Target, type 2 DNA topoisomerase 6 subunit A from Methanomicrobia: MNEELGIPVAVFTDGDPWSYRIYASVAYGAIKSAHLSEFMATPAAKFLGLQPSDIVEYELSTDKLTEQDIGALRSELSDPRFESEYWKEQIQLQLDIGKKAEQQAFAGKGLDFVTEVYLPNRLKEMGMI

Starting binder, a nanobody: QVQLVESGGGLVQAGGSLRLSCAASGRTIRFYSMGWFRQAQGKEREFVATIKPRSRTTYYTNSVKGRFTISRDDATNTVYLQMNSLKPEDTAIYYCAAAAYIAGDGIDVSGPYRYWGQGTQVTVSS

Backbone model:
Amino acid sequence: MNEELGIPVAVFTDGDPWSYRIYASVAYGAIKSAHLSEFMATPAAKFLGLQPSDIVEYELSTDKLTEQDIGALRSELSDPRFESEYWKEQIQLQLDIGKKAEQQAFAGKGLDFVTEVYLPNRLKEMGMI
Amino acid sequence: QVQLVESGGGLVQAGGSLRLSCAASGRTIRFYSMGWFRQAQGKEREFVATIKPRSRTTYYTNSVKGRFTISRDDATNTVYLQMNSLKPEDTAIYYCAAAAYIAGDGIDVSGPYRYWGQGTQVTVSS
Repeated sequence: MNEELGIPVAVFTDGDPWSYRIYASVAYGAIKSAHLSEFMATPAAKFLGLQPSDIVEYELSTDKLTEQDIGALRSELSDPRFESEYWKEQIQLQLDIGKKAEQQAFAGKGLDFVTEVYLPNRLKEMGMI
Repeated sequence: QVQLVESGGGLVQAGGSLRLSCAASGRTIRFYSMGWFRQAQGKEREFVATIKPRSRTTYYTNSVKGRFTISRDDATNTVYLQMNSLKPEDTAIYYCAAAAYIAGDGIDVSGPYRYWGQGTQVTVSS
């Protein structure tokens, strides 16, 4: 698979700093052409979730951030892959709430929540449907 | 980050009413618990009221229950404190504050109210 797949890609991960780095590798590491400004302007994938704001929006179950998580989030505030206003807001919100969530946190909302509520709303927000 | 600016304080007669406003800027308050605190001269700052994001659940210190109402308007990024039946002991500097998402009671979850306004003076004359 290469950077010119023609397939829209949305990445759905856990809501923690390590997962955001996985997203960044998918979105920006899939482009092998060397021009950084083009690379940063057109990522190969969009971030679906789990967003720090989803924790608040849906009152998800959480764990506390570890010191290592906090360090990773602070590093991400300086990382060019997360320089957008979207990522600055989401990362700072997560630092403020001091909590992270796994995708399984949606299970407490019922079997249909992800497919009937979360995904349709999130995909519309991202302009993918 | 979030900047908070209070307004609406002033001098009022006992039994009167005031409405405090707290305008937030820099980021949306949608995802934050918002609270009011007050500090009378020579005393420690005390909790007055908080309102959670999402559920809009409110909590009040006992001395203001039934007299004060906290509300929020996330579309205008503003928090309000409606103060009725004011008493001289309500005299204080009132501070708006924003905290990371707080589950449960705002008082007992003395979680990090990270962002604070400069305060507005409320003086209730007898």

The target site is mostly helical. It includes hydrophobic V56, L93 and I97, acidic E57, E89 and D96, polar S53 and Q92, and nearby loop residues E59 and K99. The binder approaches it with its three variable loops, CDR1, CDR2 and CDR3, and is numbered sequentially rather than by an antibody scheme. All structures and binding changes here come from a computational model, and none is measured.

## Trial 1

What is the verdict on R54I, in the binder's CDR2?

Prediction: Beneficial. R54 lies against target E57 and hydrogen-bonds to its backbone. I54 keeps the packing without the bond, and binder Y101 loses contact with target V56. The contacts alone do not explain the gain, though a compact side chain may cost less to hold still than a flexible arginine. R54I is carried forward.

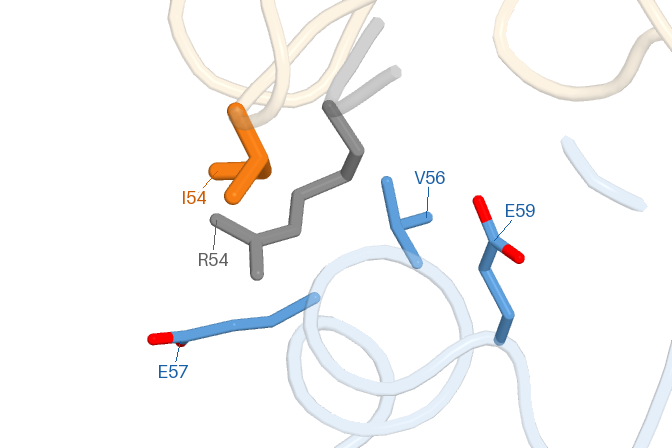
R54I beside target V56, E57 and E59, with the old side chain gray, the new one orange and target residues blue. In every panel, a dashed line is a polar contact in that particular model; the text follows the consensus of the predictions, so the two can differ.

## Trial 2

How does Y32M, in CDR1, affect recognition of the target?

Prediction: Recognition suffers badly. Y32 rests on target L93 and D96 and hydrogen-bonds to D96, whereas the variant has no reliable placement on the target. Methionine offers neither a flat ring nor a hydroxyl, so either or both may be needed. Y32 stays.

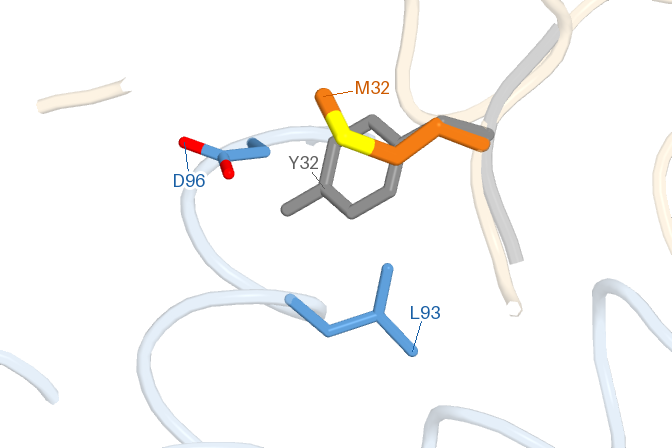
Y32M with target L93 and D96.

## Trial 3

Is the variant with I29F and F31W, both in CDR1, an improvement over the best design so far?

Prediction: Yes, an improvement. W31 covers the same target residues as F31, namely S53, V56 and L93, and its larger ring may bury more of that largely hydrophobic patch. Position 29 makes no lasting contact before or after, but could shape the loop. Neither mutation can be credited alone, and both are kept.

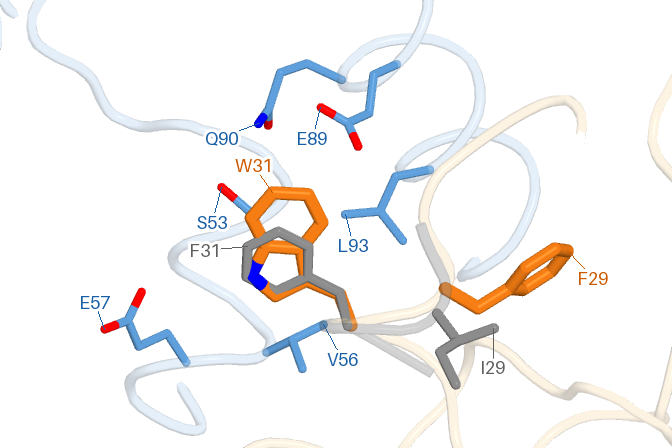
F31W and I29F near target S53, V56, E57 and L93.

## Trial 4

Does the variant with G106E, in CDR3, hold the target more tightly?

Prediction: Seemingly not; its grip stays similar. Neither glycine nor glutamate engages the target here, so the new charge probably faces solvent. The mutation is not adopted.

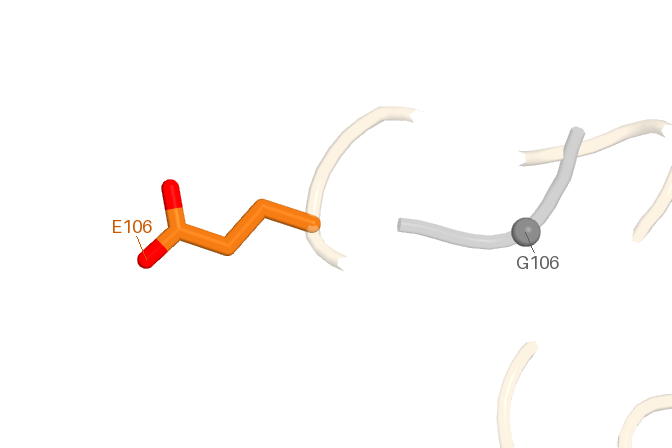
G106E, with the old binder overlaid on the new pose and no target residue near enough to draw.

## Trial 5

Do W31F and I54R, which restore two starting residues, strengthen binding?

Prediction: No, binding gets weaker. F31 still meets target S53, V56 and L93, and R54 even forms a salt bridge with target E57. The result fits the earlier trials, although it cannot divide the loss between the two positions. An extra charge pair does not guarantee a better interface, and W31 and I54 remain.

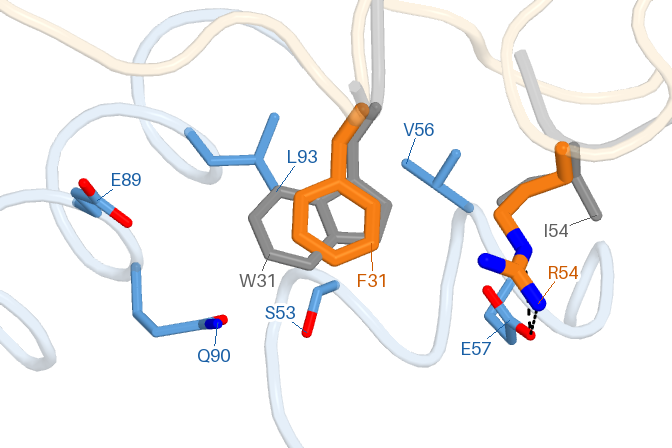
W31F and I54R with target S53, V56, E57 and L93.

## Trial 6

What is the verdict on W31N in CDR1 together with A100I in CDR3?

Prediction: Strongly detrimental. No dependable bound arrangement emerges. Small, polar asparagine replaces the ring covering target V56 and L93, while isoleucine adds bulk where A100 sits against target D96 and I97. Lost cover, crowding or both could be responsible, and the pair is dropped.

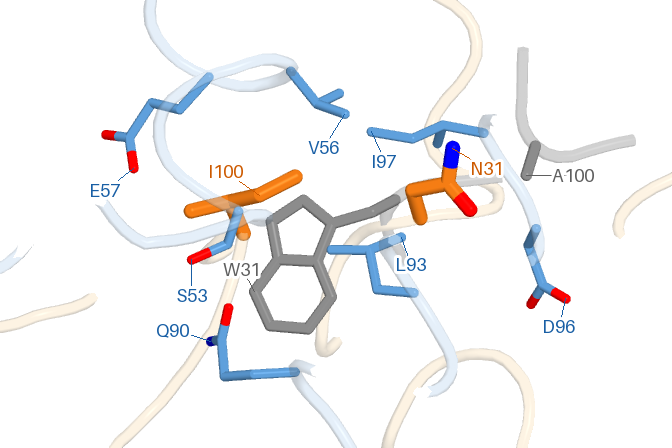
W31N and A100I with target V56, L93, D96 and I97.

## Trial 7

What do T28E and W31F in CDR1, plus Y101G in CDR3, do to recognition?

Prediction: Recognition suffers. T28 lies against target E89, but E28 only grazes it, perhaps because like charges repel. F31 keeps the same partners with a smaller ring. G101 brushes target V56 and I97, where Y101 has no stable contact. Binder R30 regains its starting salt bridge to target E57, yet this does not compensate, and none of the three is kept.

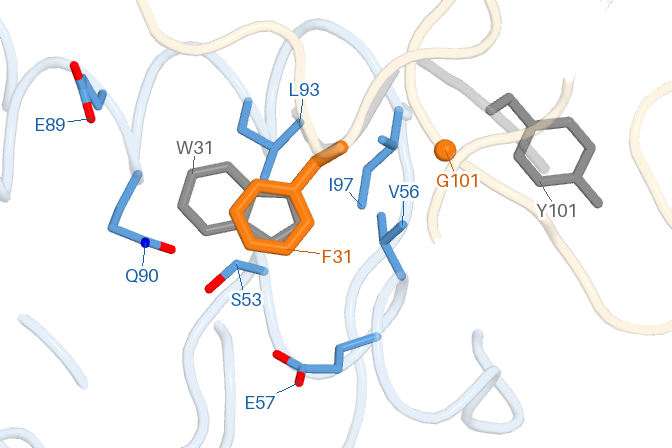
W31F and Y101G with target V56, L93 and I97.

## Trial 8

Does Y101F improve on the best design so far?

Prediction: No, it is on par. Neither ring settles against the target, so the hydroxyl appears dispensable. Target E57 picks up a salt bridge from binder R30 and a hydrogen bond from W31, with no clear benefit. Y101 stays.

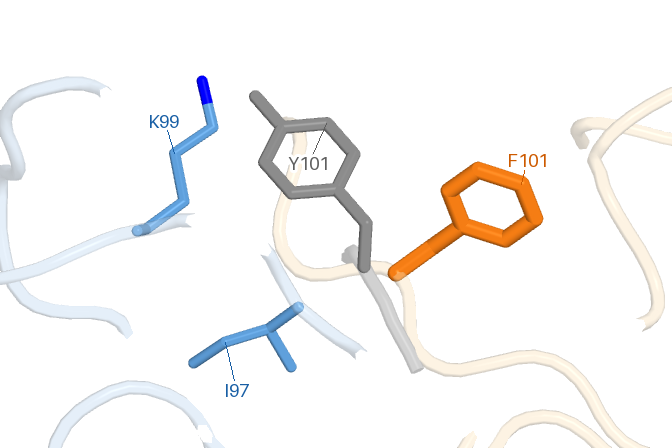
Y101F near target I97 and K99.

## Trial 9

Does the variant with A100E and Y115W, both in CDR3, grip the target more tightly?

Prediction: Seemingly not; its grip loosens greatly. The binder shifts, and both positions lose their contacts: A100 with target D96 and I97, and Y115 with D96, including a hydrogen bond. Glutamate plausibly repels D96, and tryptophan lacks the hydroxyl that tyrosine offers it. Both mutations are discarded.

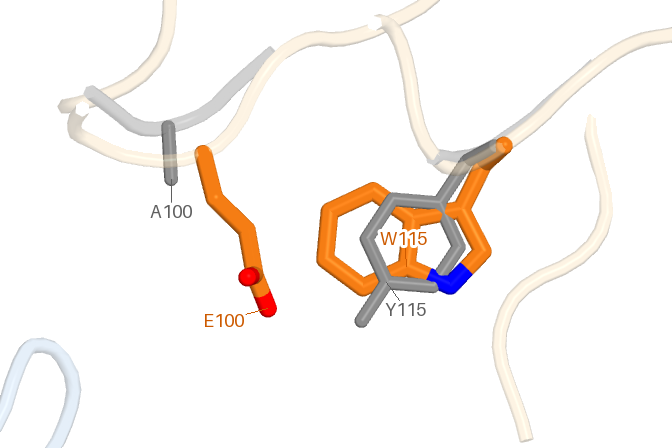
A100E and Y115W, with the old binder overlaid on the new pose and no target residue within drawing range.

## Trial 10

Does Y101W strengthen binding to the target?

Prediction: No, binding stays about the same. Even the larger ring finds no lasting contact. With trial 8, this suggests that the choice of aromatic residue matters little here, and Y101 remains.

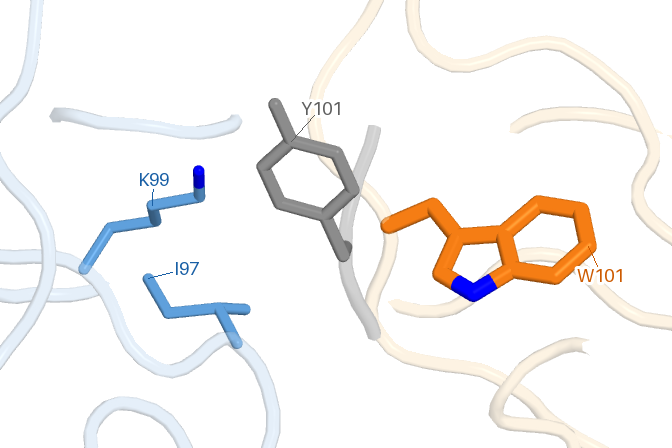
Y101W near target I97 and K99.

## Trial 11

What is the verdict on R27S in CDR1 with P53D and I54P in CDR2?

Prediction: Detrimental. R27 gives up its packing on target Q92 and its salt bridge to D96, while S27 hydrogen-bonds to target E89. D53 loses the contact that proline makes with target V56, and P54 meets target E59 instead of E57. New bonds from binder R30 and W31 to E57 do not rescue the variant. Trading a nonpolar contact for a charge near an acidic surface may contribute, and the set is dropped.

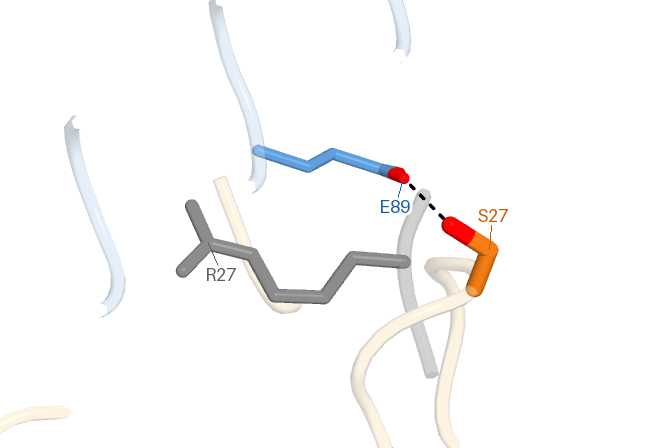
R27S with target E89, the old binder overlaid on the new pose.

## Trial 12

How is recognition affected by T28R in CDR1 with A100V and Y101L in CDR3?

Prediction: Recognition suffers severely. The model cannot place this variant with confidence, although arginine might seem a natural partner for target E89, which T28 touches. This is the third larger residue at binder position 100 to accompany a large loss, hinting at little room beside target D96 and I97. Each comes with other mutations, so that remains an inference. Nothing is carried forward.

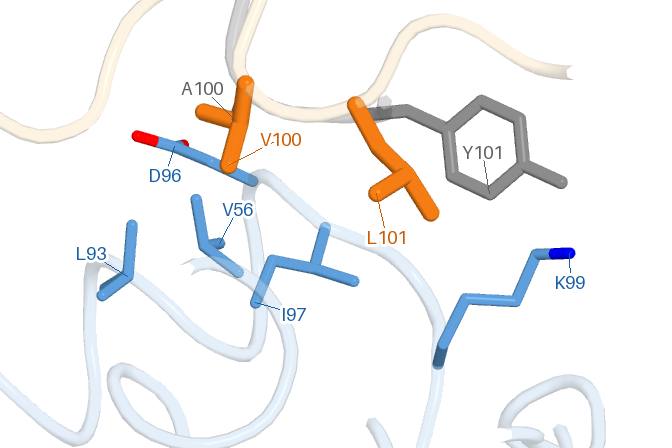
A100V and Y101L with target V56, D96, I97 and K99.

## Trial 13

Is the variant with R27H, W31R and P53Y an improvement over the best design so far?

Prediction: No, it is a long step backward. Its position on the target is uncertain. Histidine is a poor substitute for arginine in a salt bridge to target D96, R31 brings charge to the patch around target V56 and L93, and Y53 may be too bulky where proline meets V56. Any of these could contribute, and all are dropped.

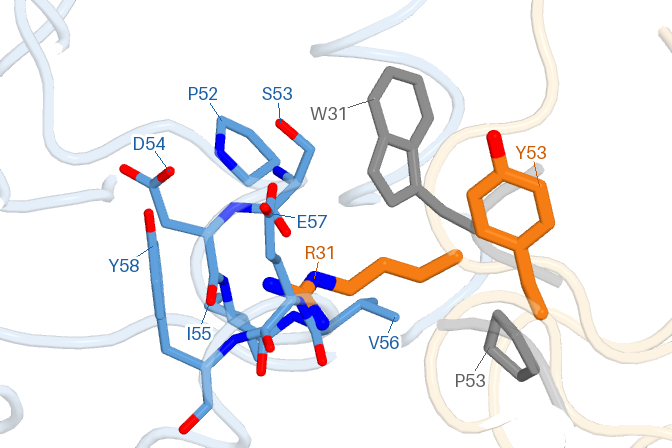
W31R and P53Y overlaid on the earlier pose, near target S53, V56 and E57.

## Trial 14

Does the variant with Y32G, Y101S and Y115K hold on more tightly?

Prediction: Seemingly not; its grip is far looser. No trustworthy complex emerges. Y101 has no firm contact to lose, but Y32 and Y115 both lie against target D96 and hydrogen-bond to it, and a lysine that could in principle pair with D96 does not save the design. Since replacing Y32 alone is very damaging in trial 2, the share of Y115K is unclear. All three tyrosines stay.

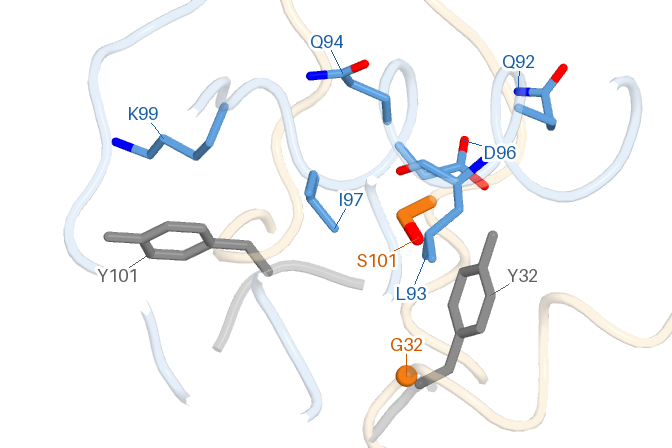
Y32G and Y101S overlaid on the earlier pose, near target L93, D96 and I97.

## Trial 15

Do T28N and W31L, in CDR1, strengthen binding?

Prediction: No, binding gets much weaker. N28 only skims target E89, Q90 and L93, in place of threonine's packing on E89. L31 reaches target S53 and V56 but loses L93. Hydrophobicity alone may be insufficient here, with a ring needed to span the patch, though T28N could share the blame. Neither is kept.

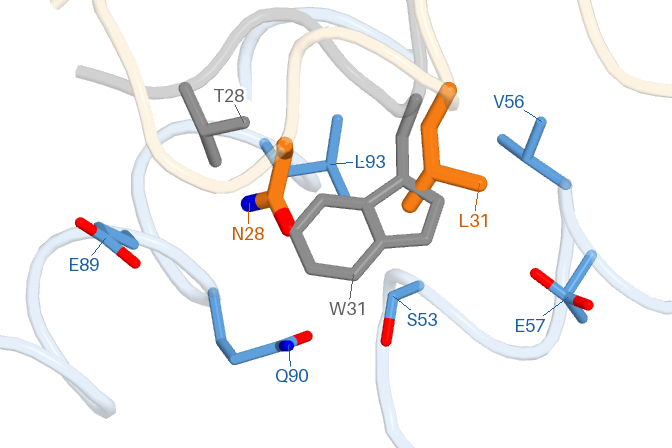
W31L and T28N with target S53, V56, E89 and L93.

## Trial 16

What is the verdict on W31Y in CDR1 with R114L in CDR3?

Prediction: Beneficial. Y31 keeps target S53, V56 and L93, and adds packing and a hydrogen bond to E57. Tyrosine seems suited to a hydrophobic patch with an acidic rim. L114 rests on target D96 as R114 does, the arginine's starting salt bridge being already absent. Elsewhere, binder R27 gains a backbone hydrogen bond with target E89, T28 reaches L93, and R30 pairs with E57. Both mutations are carried forward, their separate effects unknown.

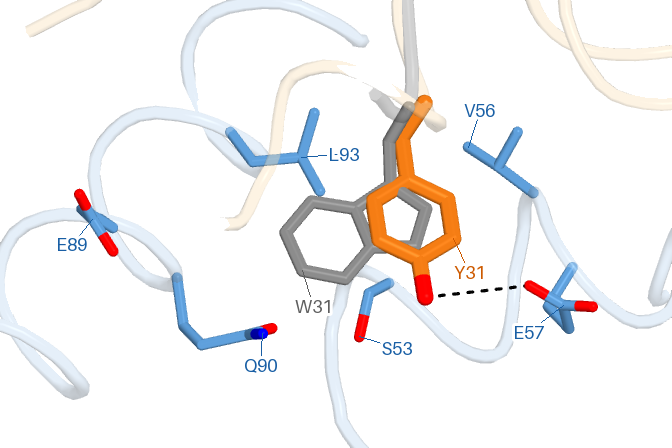
W31Y with target S53, V56, E57 and L93.

## Trial 17

How do K52R and I54A in CDR2, with D108S in CDR3, change recognition?

Prediction: Recognition suffers. I54 now lies against both target V56 and E57, which the shorter alanine scarcely reaches. Binder T28 also loses target L93, and I102 loses target K99. Positions 52 and 108 have no lasting contact either way, so reduced packing at 54 is a plausible but unproven cause. The set is dropped.

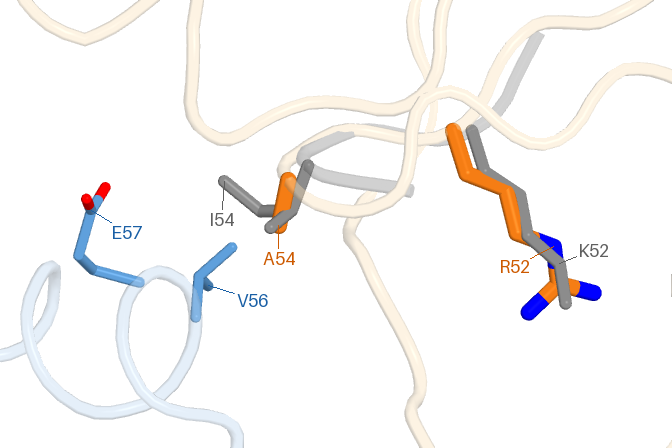
I54A and K52R with target V56 and E57.

## Trial 18

Is the variant with K52I in CDR2, plus A99G and S110A in CDR3, an improvement over the best design so far?

Prediction: Yes, an improvement. None of these binder positions steadily touches the target before or after, and A100 loses its contact with target D96. The contacts do not explain the gain, which might reflect loop shape or flexibility. All three mutations are kept.

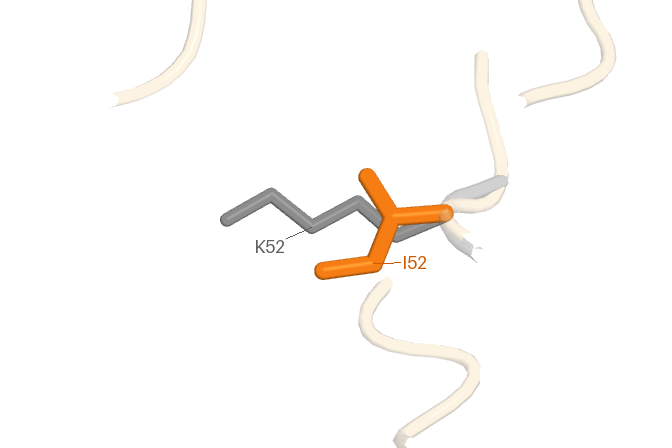
K52I, with no target residue close enough to draw.

## What this target wants

The design from trial 18 is the best overall, predicted to bind far better than the start through a confidently modelled interface. It carries I29F, F31Y, K52I, R54I, A99G, S110A and R114L.

Final binder: QVQLVESGGGLVQAGGSLRLSCAASGRTFRYYSMGWFRQAQGKEREFVATIIPISRTTYYTNSVKGRFTISRDDATNTVYLQMNSLKPEDTAIYYCAAGAYIAGDGIDVAGPYLYWGQGTQVTVSS

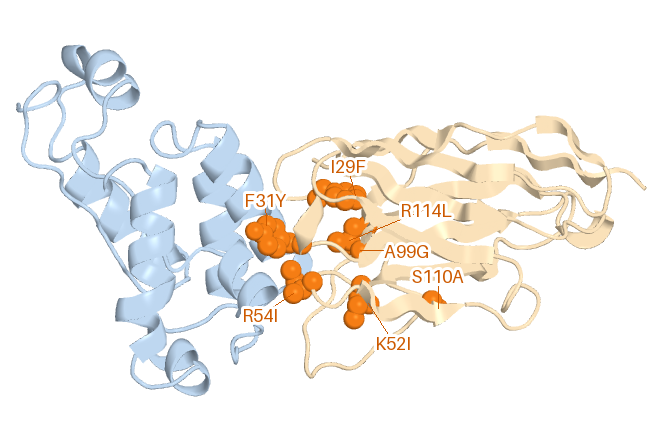
The final complex, with the target pale blue, the binder pale orange and side chains that differ from the start as orange spheres.

The predictions favor an aromatic residue at binder position 31 spanning target S53, V56 and L93, with tyrosine also bonding to E57. They favor keeping Y32 and, less certainly, Y115, which both hydrogen-bond to target D96. Binder P53 and I54 supply nonpolar packing against target V56, and a small A100 sits against target I97. Around this core, the final model places binder T28 on target E89 and L93 and L114 on D96, with salt bridges from binder R30 to target E57 and from binder D105 to target K99.

The predictions argue against replacing Y32 with methionine, or choosing arginine over isoleucine at binder position 54. With less certainty, because the mutations come in groups, they disfavor non-aromatic residues at 31, larger ones at 100, and new acidic side chains facing the target's acids. Aromatic swaps at 101 and glutamate at 106 make little predicted difference.